Client: What is the target, and where does the minibinder sit on it?

Consultant: It is a putative PAS/PAC sensor protein from Methanoregula, possibly just one domain. The site runs from a helix through a proline-containing loop into a strand, and the binder's second and third helices lie against it.

Client: Here is the target sequence: MNPHSDPGRDRTALRERIIGMGETSLHKSYYPLLQQRLADLERFRALIDETNEMILVVQTPGNRCVDANHACTVQLGYTIAQLQDMDIFSLVALTKREQFRKVFAQAAATRAQEKIETDLFTSQDKVIPAEILIRFVTFDRQIYGVIVARDISERIRYERELVATQKKLNLINSLARTDVKSQIFIVRAYLDVLRQIAKHPEETAILDKLRDTTGEIQNHIELAENYQKLGLHAPRWQNFNEVLLYAISHIPPILLTRTTGMDRLEILADPLLEKGLTHLMEYLYASGGIAEPVRISFQENEGGLVISLEKTGTGIPAVQKESLFVWAPAKTTGPNLFFIREILDITGIGIKETGDPAMLCFEIRVPKGGYRFS

And the 73-residue starting binder: GSKRWTEEDFDELQQRFIKTVEEGDTPENFRLRRQYFQEALAADQSFLKQGNLELANEAALLIMIIRRQVPDM

Predicted structure:
């Protein structure tokens, strides 16, 4: 900031001198200033016309388009002159026009930015699904509505194609698993019959191994079915303590200790969170001393929230900690901890084992925005 | 709506549950155990709100015990 805001008498005299010099000098300096302002306006107009978003300006009262950028003519198929003869509501599909009017009026009344998804019609009667931002501004003592619309057709098509492909893959996988599941059930039925009539210890030992192996195949199929459900439904806010209690109700009783405030903790996670926690608690139940409690606590830090599940017992060697969460087909006995990591990943939640040689400690790391206290 | 659970309320819940186990595994007693499971969940929440971690942890243990006495939960 130049300090030329000196006391008023000096500025007044200087100003009058400049004005007196300025009839001839103003003429010369005014032309370069006009050229600079014109170039600035042309650059600004060119930048607006290069955007892919449709920008329309409407004037109140009447809500007629007074200006539109190049994207509007390209994407809607109207000329600038045609757009200037239209009201903004004519561009919106009839079935959605009343909702758009309500949001538009709310933007005008509150002067806050409003957002809506709607359908726009082109000059050739094609539908463009669009995300629209509306804001009213005052310029030169007049009120203008600025409407920014973005074509979301490609986003919608991609989302629909992804959903359709996922449904097809899920159906194919479900049919294949149903067939294998049925055959395994039949095999186990025959194994049960053979076990009842076997007389020799060698026979019963082999039959027990076959029963164990087919049981592991059955468990693997059930895990695959649960994994297929992963990500099918939107994440939801879940009370962590409530989900934990349902999860542990499926395992043998364990001693549990918790910290204050656990009842208020909610996290945003896939609906399969309960099943993932069941697997984790099954692992903790099977690990360490039978009488050792599982201690559950949480703490906020700069990165978000850390939920800790601790149990005294033989810890996991450092080189093996990550392998707990990796799917290993040859070792599908017991709970599968890769599943809870996959569930948590859907909403950006991490899990890792951080215990020492005398303790198991699982840390669930919830990012900011993924947790709240009710 | 949440009930503020007392230690006496929780003792009464435990006694009601034990009675259904002593009477045997009837369809009516399974229905009652399902009801008591829900009450134990409410007790757990109430004790946590009160900061009574000892009773909250006892409620969690009761939840797990009741669950094993109810088929197909």
């Amino acid at each position: 900031m130049n300090p030329h805001s000196d006391p008023g008498r000096d500025r007044t005299a200087l100003r009058e001198r400049i004005i007196g010099m300025g009839e001839t000098s103003l003429h010369k300096s005014y032309y370069p200033l006009l050229q600079q302002r014109l170039a600035d306006l042309e650059r600004f107009r060119a930048l607006i016309d290069e955007t892919n978003e449709m920008i329309l300006v409407v004037q109140t009262p009447g809500n007629r388009c007074v200006d539109a950028n190049h994207a509007c003519t390209v994407q809607l198929g109207y000329t600038i002159a045609q757009l200037q003869d239209m009201d903004i509501f004519s561009l919106v599909a009839l079935t959605k026009r009343e909702q758009f009017r309500k949001v538009f009026a709310q933007a005008a009344a509150t002067r806050a930015q409003e957002k809506i998804e709607t359908d726009l019609f082109t000059s050739q009667d094609k539908v463009i699904p669009a995300e629209i931002l509306i804001r009213f501004v005052t310029f030169d003592r007049q009120i203008y509505g600025v409407i920014v619309a973005r074509d979301i057709s490609e986003r919608i098509r991609y989302e629909r194609e992804l959903v359709a492909t996922q449904k097809k893959l899920n159906l194919i996988n479900s049919l294949a698993r149903t067939d294998v599941k049925s055959q395994i059930f039949i095999v186990r039925a025959y194994l049960d019959v053979l076990r009842q009539i076997a007389k020799h210890p060698e026979e019963t030992a082999i039959l027990d191994k076959l029963r164990d192996t087919t049981g592991e195949i059955q468990n693997h199929i059930e895990l695959a079915e649960n994994y297929q459900k992963l990500g099918l439904h939107a994440p939801r806010w879940q009370n962590f303590n409530e989900v934990l209690l349902y999860a542990i109700s499926h395992i043998p009783p364990i001693l549990l200790t918790r910290t204050t405030g656990m009842d208020r903790l909610e996290i945003l996670a896939d609906p399969l969170l309960e099943k993932g926690l069941t697997h984790l608690m099954e692992y903790l139940y099977a690990s360490g001393g039978i009488a050792e409690p599982v201690r559950i606590s949480f703490q906020e830090n700069e990165g978000g929230l850390v939920i800790s599940l601790e149990k005294t017992g033989t810890g996991i060697p450092a080189v093996q900690k990550e392998s707990l969460f990796v799917w290993a087909p040859a070792k599908t006995t017991g709970p599968n901890l890769f599943f809870i990591r996959e569930i948590l990943d859907i909403t950006g939640i991490g899990i890792k084992e951080t215990g020492d040689p005398a303790m198991l400690c699982f840390e669930i790391r919830v990012p900011k925005g993924g947790y709240r206290f009710s | 709506g949440s009930k503020r659970w007392t230690e006496e309320d929780f003792d009464e819940l435990q006694q009601r549950f034990i009675k259904t186990v002593e009477e045997g595994d009837t369809p009516e007693n399974f229905r009652l155990r399902r009801q008591y499971f829900q009450e134990a969940l409410a007790a757990d929440q109430s004790f946590l709100k009160q900061g009574n971690l000892e009773l909250a942890n006892e409620a969690a243990l009761l939840i797990m015990i009741i669950r094993r006495q109810v088929p197909d939960m």

Consultant: All structures and outcomes here are computed, so each verdict reflects a modelled interface rather than an experiment. Each candidate is compared with its parent, the best design so far.

Client: The first candidate is M64Q. In helix 3, the binder's Met64 rests against the target's Ile248, Pro253 and Ile254. What happens?

Consultant: Predicted binding is improved, and this becomes the parent. Gln64 still touches Ile248 and Pro253 and adds a hydrogen bond to the Ile254 backbone. Its amide probably satisfies an exposed backbone group while preserving methionine's reach.

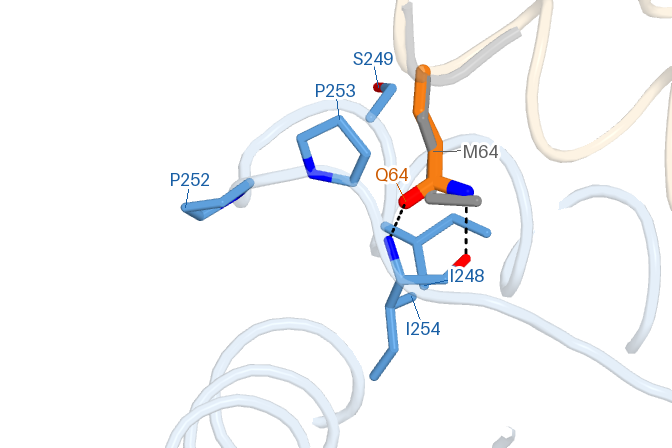
M64Q beside the target's Ile248, Pro253 and Ile254, with the old side chain gray, the new one orange and target residues blue. These views use one predicted model apiece and draw its polar contacts as dashes; the description keeps to bonds found in a majority of the models.

Client: What about D44S, in helix 2? Asp44 hydrogen-bonds to the target's Asn241, touches Leu245 and forms a salt bridge with Arg258.

Consultant: That brings a large predicted loss. Ser44 hydrogen-bonds to Arg258 but gives up the other contacts, and the binder's Leu48 shifts off that arginine. A small neutral hydroxyl seems a poor substitute for the charged carboxylate.

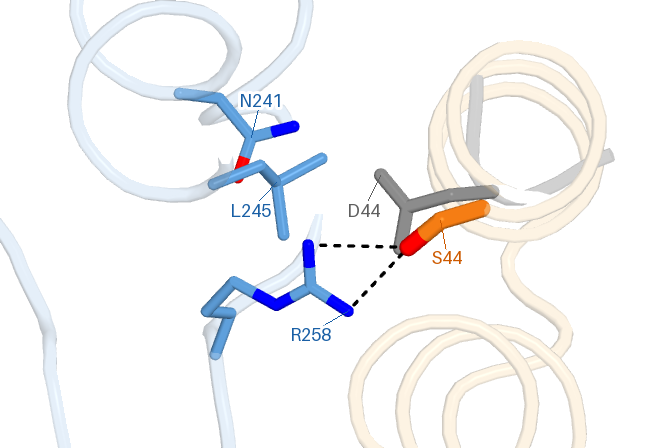
D44S with the target's Asn241, Leu245 and Arg258.

Client: And R68D, where helix 3's Arg68 lies against the target's Pro253?

Consultant: It ranks worse. Asp68 has no lasting contact with the target, although the binder's Gln38 gains a hydrogen bond to Tyr246. Aspartate may be too short to reach the loop.

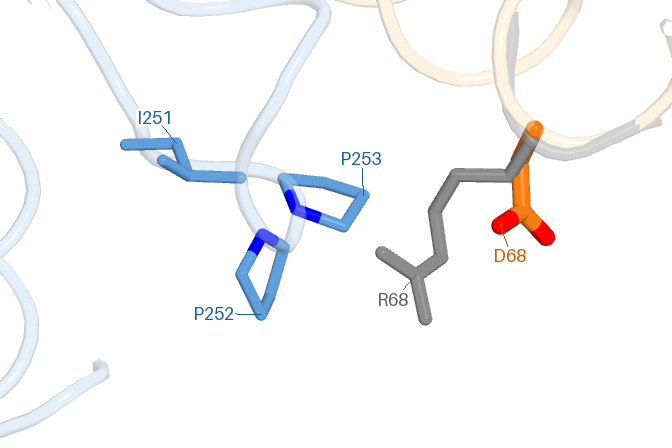
R68D near the target's Ile251, Pro252 and Pro253.

Client: Suppose R68V replaces that same arginine beside Pro253?

Consultant: This is also predicted to weaken binding. Val68 likewise fails to hold the target. Since valine is uncharged, lost reach explains both results better than charge alone.

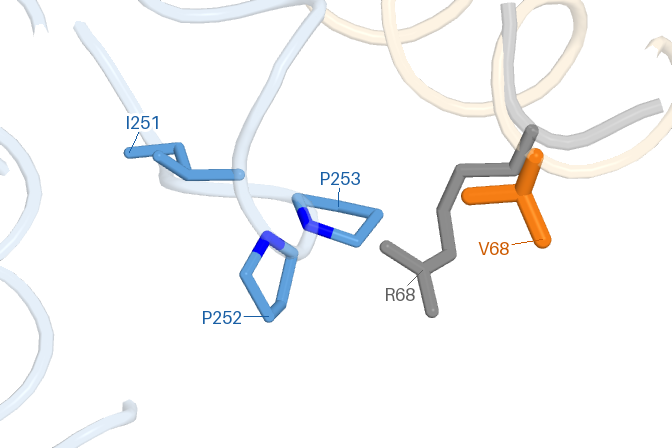
R68V alongside target residues Ile251 to Pro253.

Client: How does N57A fare? Asn57, in helix 3, hydrogen-bonds to the target's Arg258 and Leu256 backbone.

Consultant: Predicted binding is unchanged, so the parent stays. Ala57 only grazes those residues. The hydrogen bonds apparently add little, perhaps because water could satisfy the same groups.

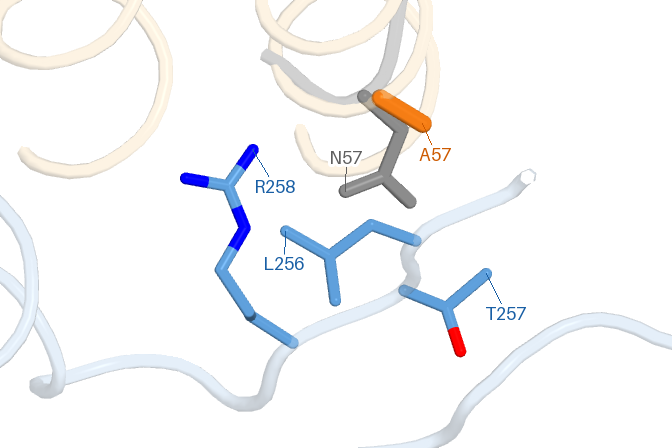
N57A facing the target's Leu256, Thr257 and Arg258.

Client: What if Arg68, with its Pro253 contact, is edited by R68K?

Consultant: It ranks about level and is not kept. Lys68 hydrogen-bonds to the target's Ile251 backbone instead; elsewhere, the binder's Gln38 reaches Tyr246 and Gln45 reaches Asp263. A long, polar side chain seems able to stand in for arginine.

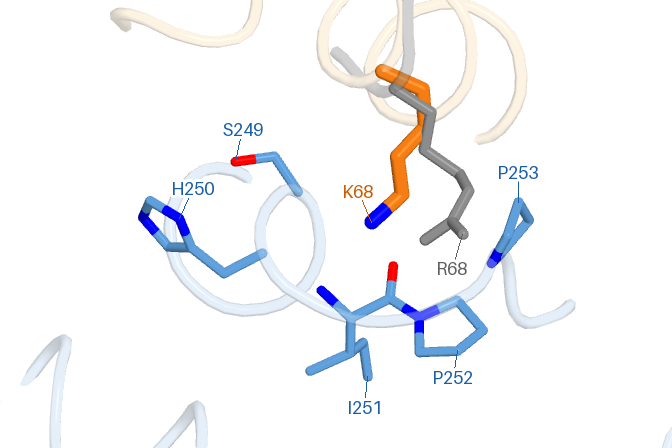
R68K with target residues Ser249 to Pro253.

Client: Next is F37L, in helix 2. Phe37 sits against the target's Tyr246 and Ser249.

Consultant: Predicted binding is sharply reduced. Leu37 makes no persistent target contact, and the binder's Leu48 leaves Arg258. Hydrophobicity alone looks insufficient; the ring's size and flat face probably matter.

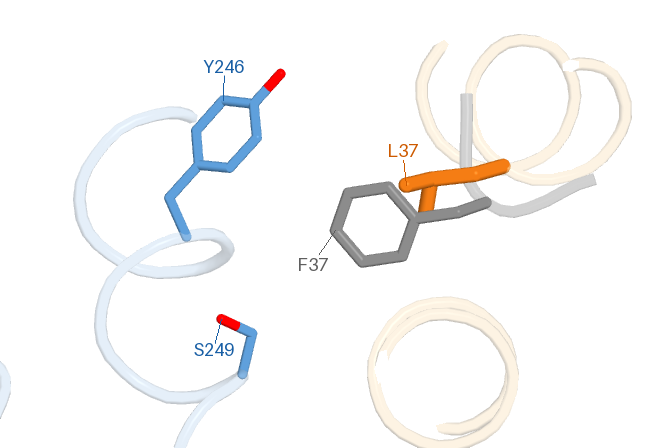
F37L opposite the target's Tyr246 and Ser249.

Client: What about L48R together with A56Q? Leu48, in helix 2, touches the target's Arg258 and Asp263, while Ala56, in helix 3, makes a backbone hydrogen bond to Arg258.

Consultant: The pair ranks far worse, and the binder cannot be placed reliably. Added bulk or positive charge may disturb the fit around Arg258, but neither edit can be blamed individually.

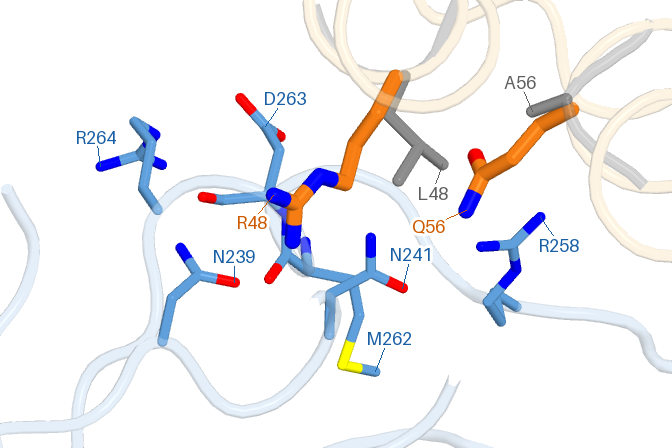
L48R and A56Q, laid onto the parent's pose, near the target's Arg258 and Asp263.

Client: And Q64S? Gln64 touches the target's Ile248 and Pro253 and hydrogen-bonds to the Ile254 backbone.

Consultant: The predicted loss is large. Ser64 merely brushes these residues. The binder's Ile65 meets Pro253, but Leu48 loses Arg258. Polarity apparently helps only on a side chain long enough to span the gap.

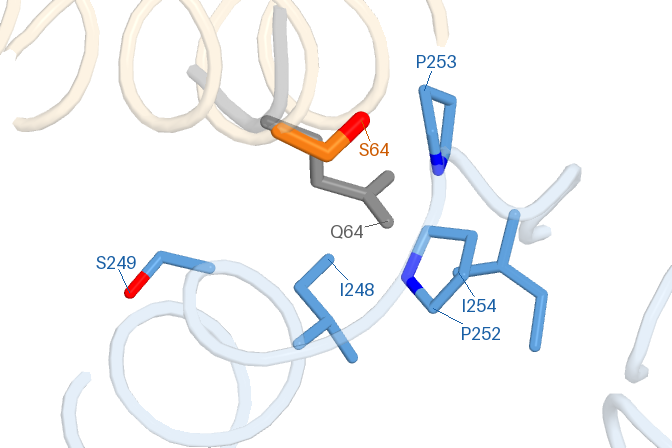
Q64S beside the target's Ile248, Pro253 and Ile254.

Client: How about D44A, at the aspartate that engages the target's Asn241, Leu245 and Arg258?

Consultant: It is predicted to weaken binding greatly, leaving the binder's position uncertain. Alanine offers neither charge nor side-chain hydrogen bonding. Taken with serine, this suggests the carboxylate anchors the interface.

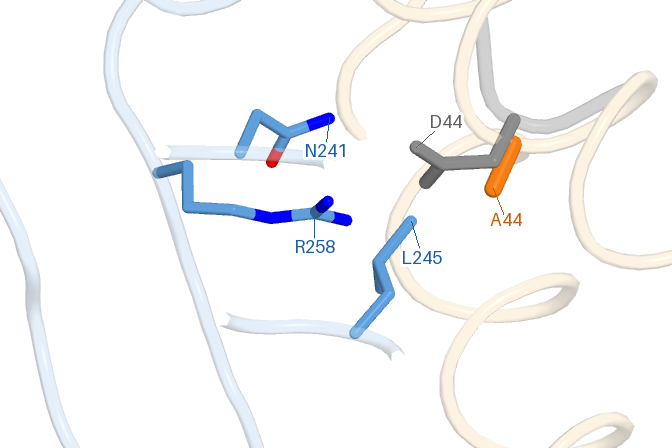
D44A with the target's Asn241, Leu245 and Arg258.

Client: What does F37N do, replacing the ring that meets the target's Tyr246 and Ser249?

Consultant: It ranks much worse. Asn37 keeps no stable hold, and the binder's Ile63 loses Leu245. New hydrogen bonds from the binder's Gln45 to Glu242 and Arg67 to Ser249 do not compensate. As with leucine, the missing ring is the likely cause.

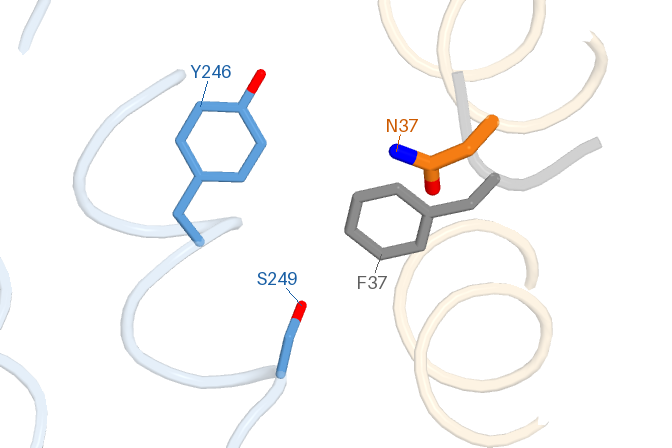
F37N opposite the target's Tyr246 and Ser249.

Client: And N57L, at the asparagine bonded to the target's Arg258 and Leu256 backbone?

Consultant: There is no clear predicted change, so Asn57 stays. Leu57 leans on Leu256 and Thr257. The binder's Ala60 gains Leu256 and Gln45 gains Asp263, while Leu53 loses Thr260. With alanine also tolerated, this position seems permissive.

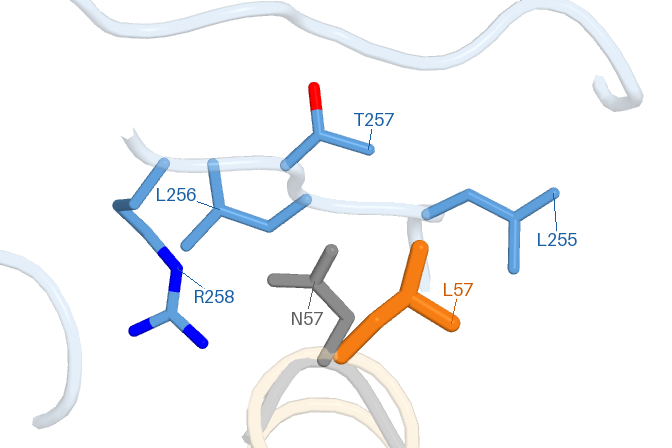
N57L along target residues Leu255 to Arg258.

Client: What about Q64G, at the glutamine contacting the target's Ile248, Pro253 and Ile254?

Consultant: Predicted binding is greatly reduced. Gly64 scarcely reaches Pro253, and the binder's Ile65 and Leu48 shift as they do with serine. Removing the side chain probably leaves a gap, and glycine may also loosen the helix.

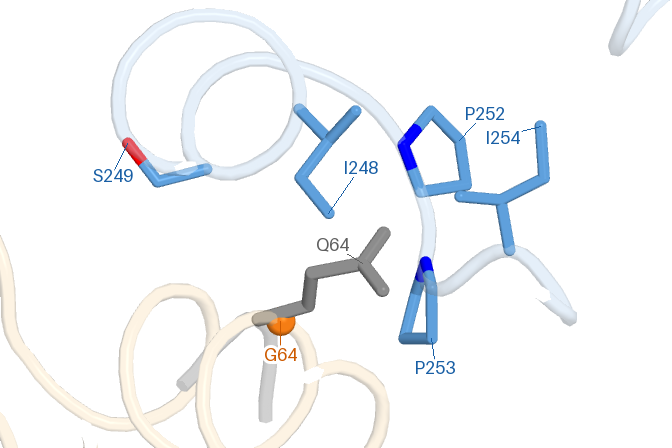
Q64G beside the target's Ile248, Pro253 and Ile254.

Client: Now Q45R with R68Q. Gln45, in helix 2, only skims the target's Asn241 and Asp263, and Arg68 touches Pro253.

Consultant: Together they give a predicted gain, and both enter the parent. Arg45 forms a salt bridge with the target's Glu242, while Gln68 retains Pro253. The new charge pair is a plausible reason, but neither edit appears alone, so the credit cannot be divided.

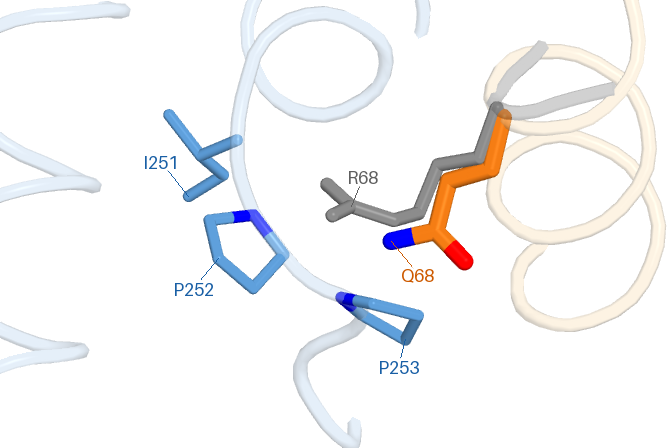
R68Q near the target's Ile251, Pro252 and Pro253.

Client: How does K49R compare? Lys49, in helix 2, makes glancing contact with the target's Asp263.

Consultant: Predicted binding is essentially unchanged, and Lys49 stays. Arg49 forms a salt bridge with Asp263, and the binder's Gln68 hydrogen-bonds to the Ile251 backbone. These contacts do not explain the flat result, though solvent exposure could blunt their value.

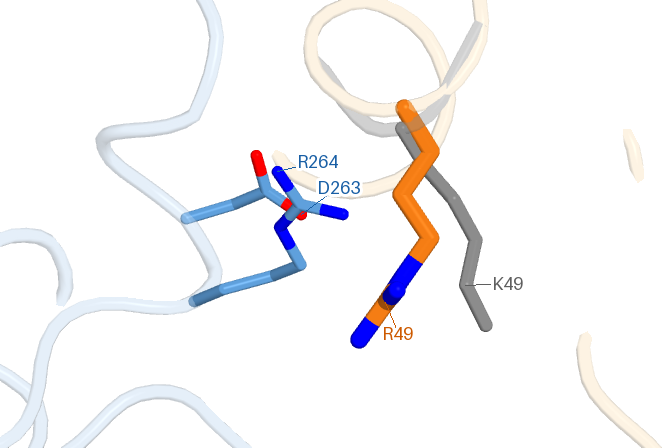
K49R next to the target's Asp263 and Arg264.

Client: And R67S, in helix 3, where Arg67 lies against the target's Ser249?

Consultant: It is predicted to strengthen binding and is kept. Ser67 still touches Ser249 and now hydrogen-bonds to its backbone, while the binder's Gln68 bonds to the Ile251 backbone. The smaller side chain may let the helix settle more snugly.

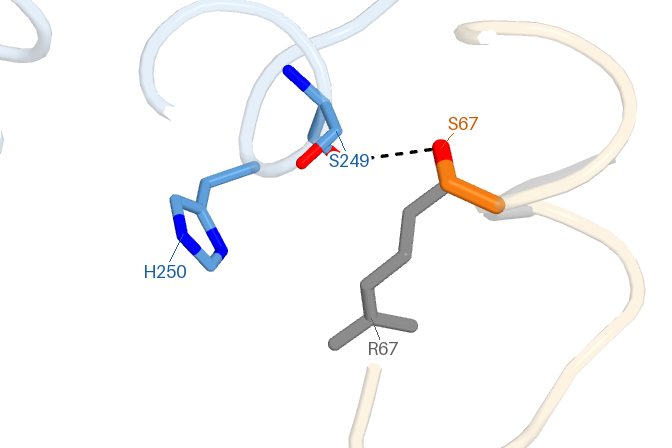
R67S with the target's Ser249 and His250.

Client: Which design is best overall?

Consultant: The one carrying Q45R, M64Q, R67S and R68Q. It ranks far better than the start, and its predicted interface is confident.

Its sequence is: GSKRWTEEDFDELQQRFIKTVEEGDTPENFRLRRQYFQEALAADRSFLKQGNLELANEAALLIQIISQQVPDM

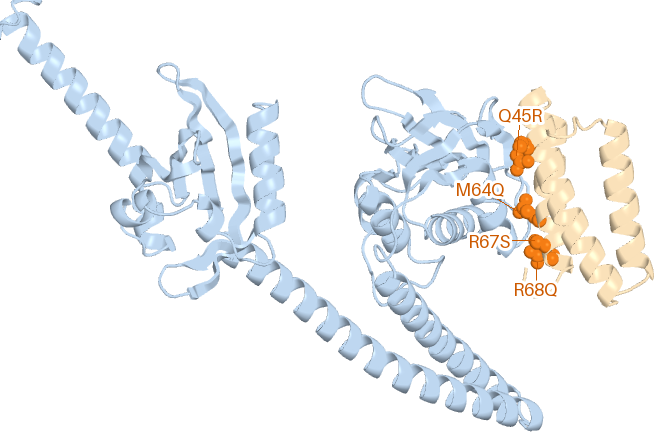
The final complex, with the target pale blue, the binder pale orange and side chains that differ from the start as orange spheres.

Client: So what does this target want from a binder?

Consultant: The predictions favor an aromatic ring at binder position 37 against the target's Tyr246, and aspartate at 44 between Asn241 and Arg258. At 64, they favor a long side chain, preferably glutamine, that covers Ile248 and Pro253 and bonds to the Ile254 backbone. Serine suits 67, and a long polar residue suits 68. Arginine at 45 complements Glu242, though its support comes only from a paired edit.

The binder's Leu41, Leu53 and Ile63 supply hydrophobic contacts, but their importance is untested. Position 57 tolerates alanine or leucine, and 49 takes lysine or arginine. The predictions argue against shrinking 37, 44 or 64, placing short side chains at 68, or combining arginine at 48 with glutamine at 56.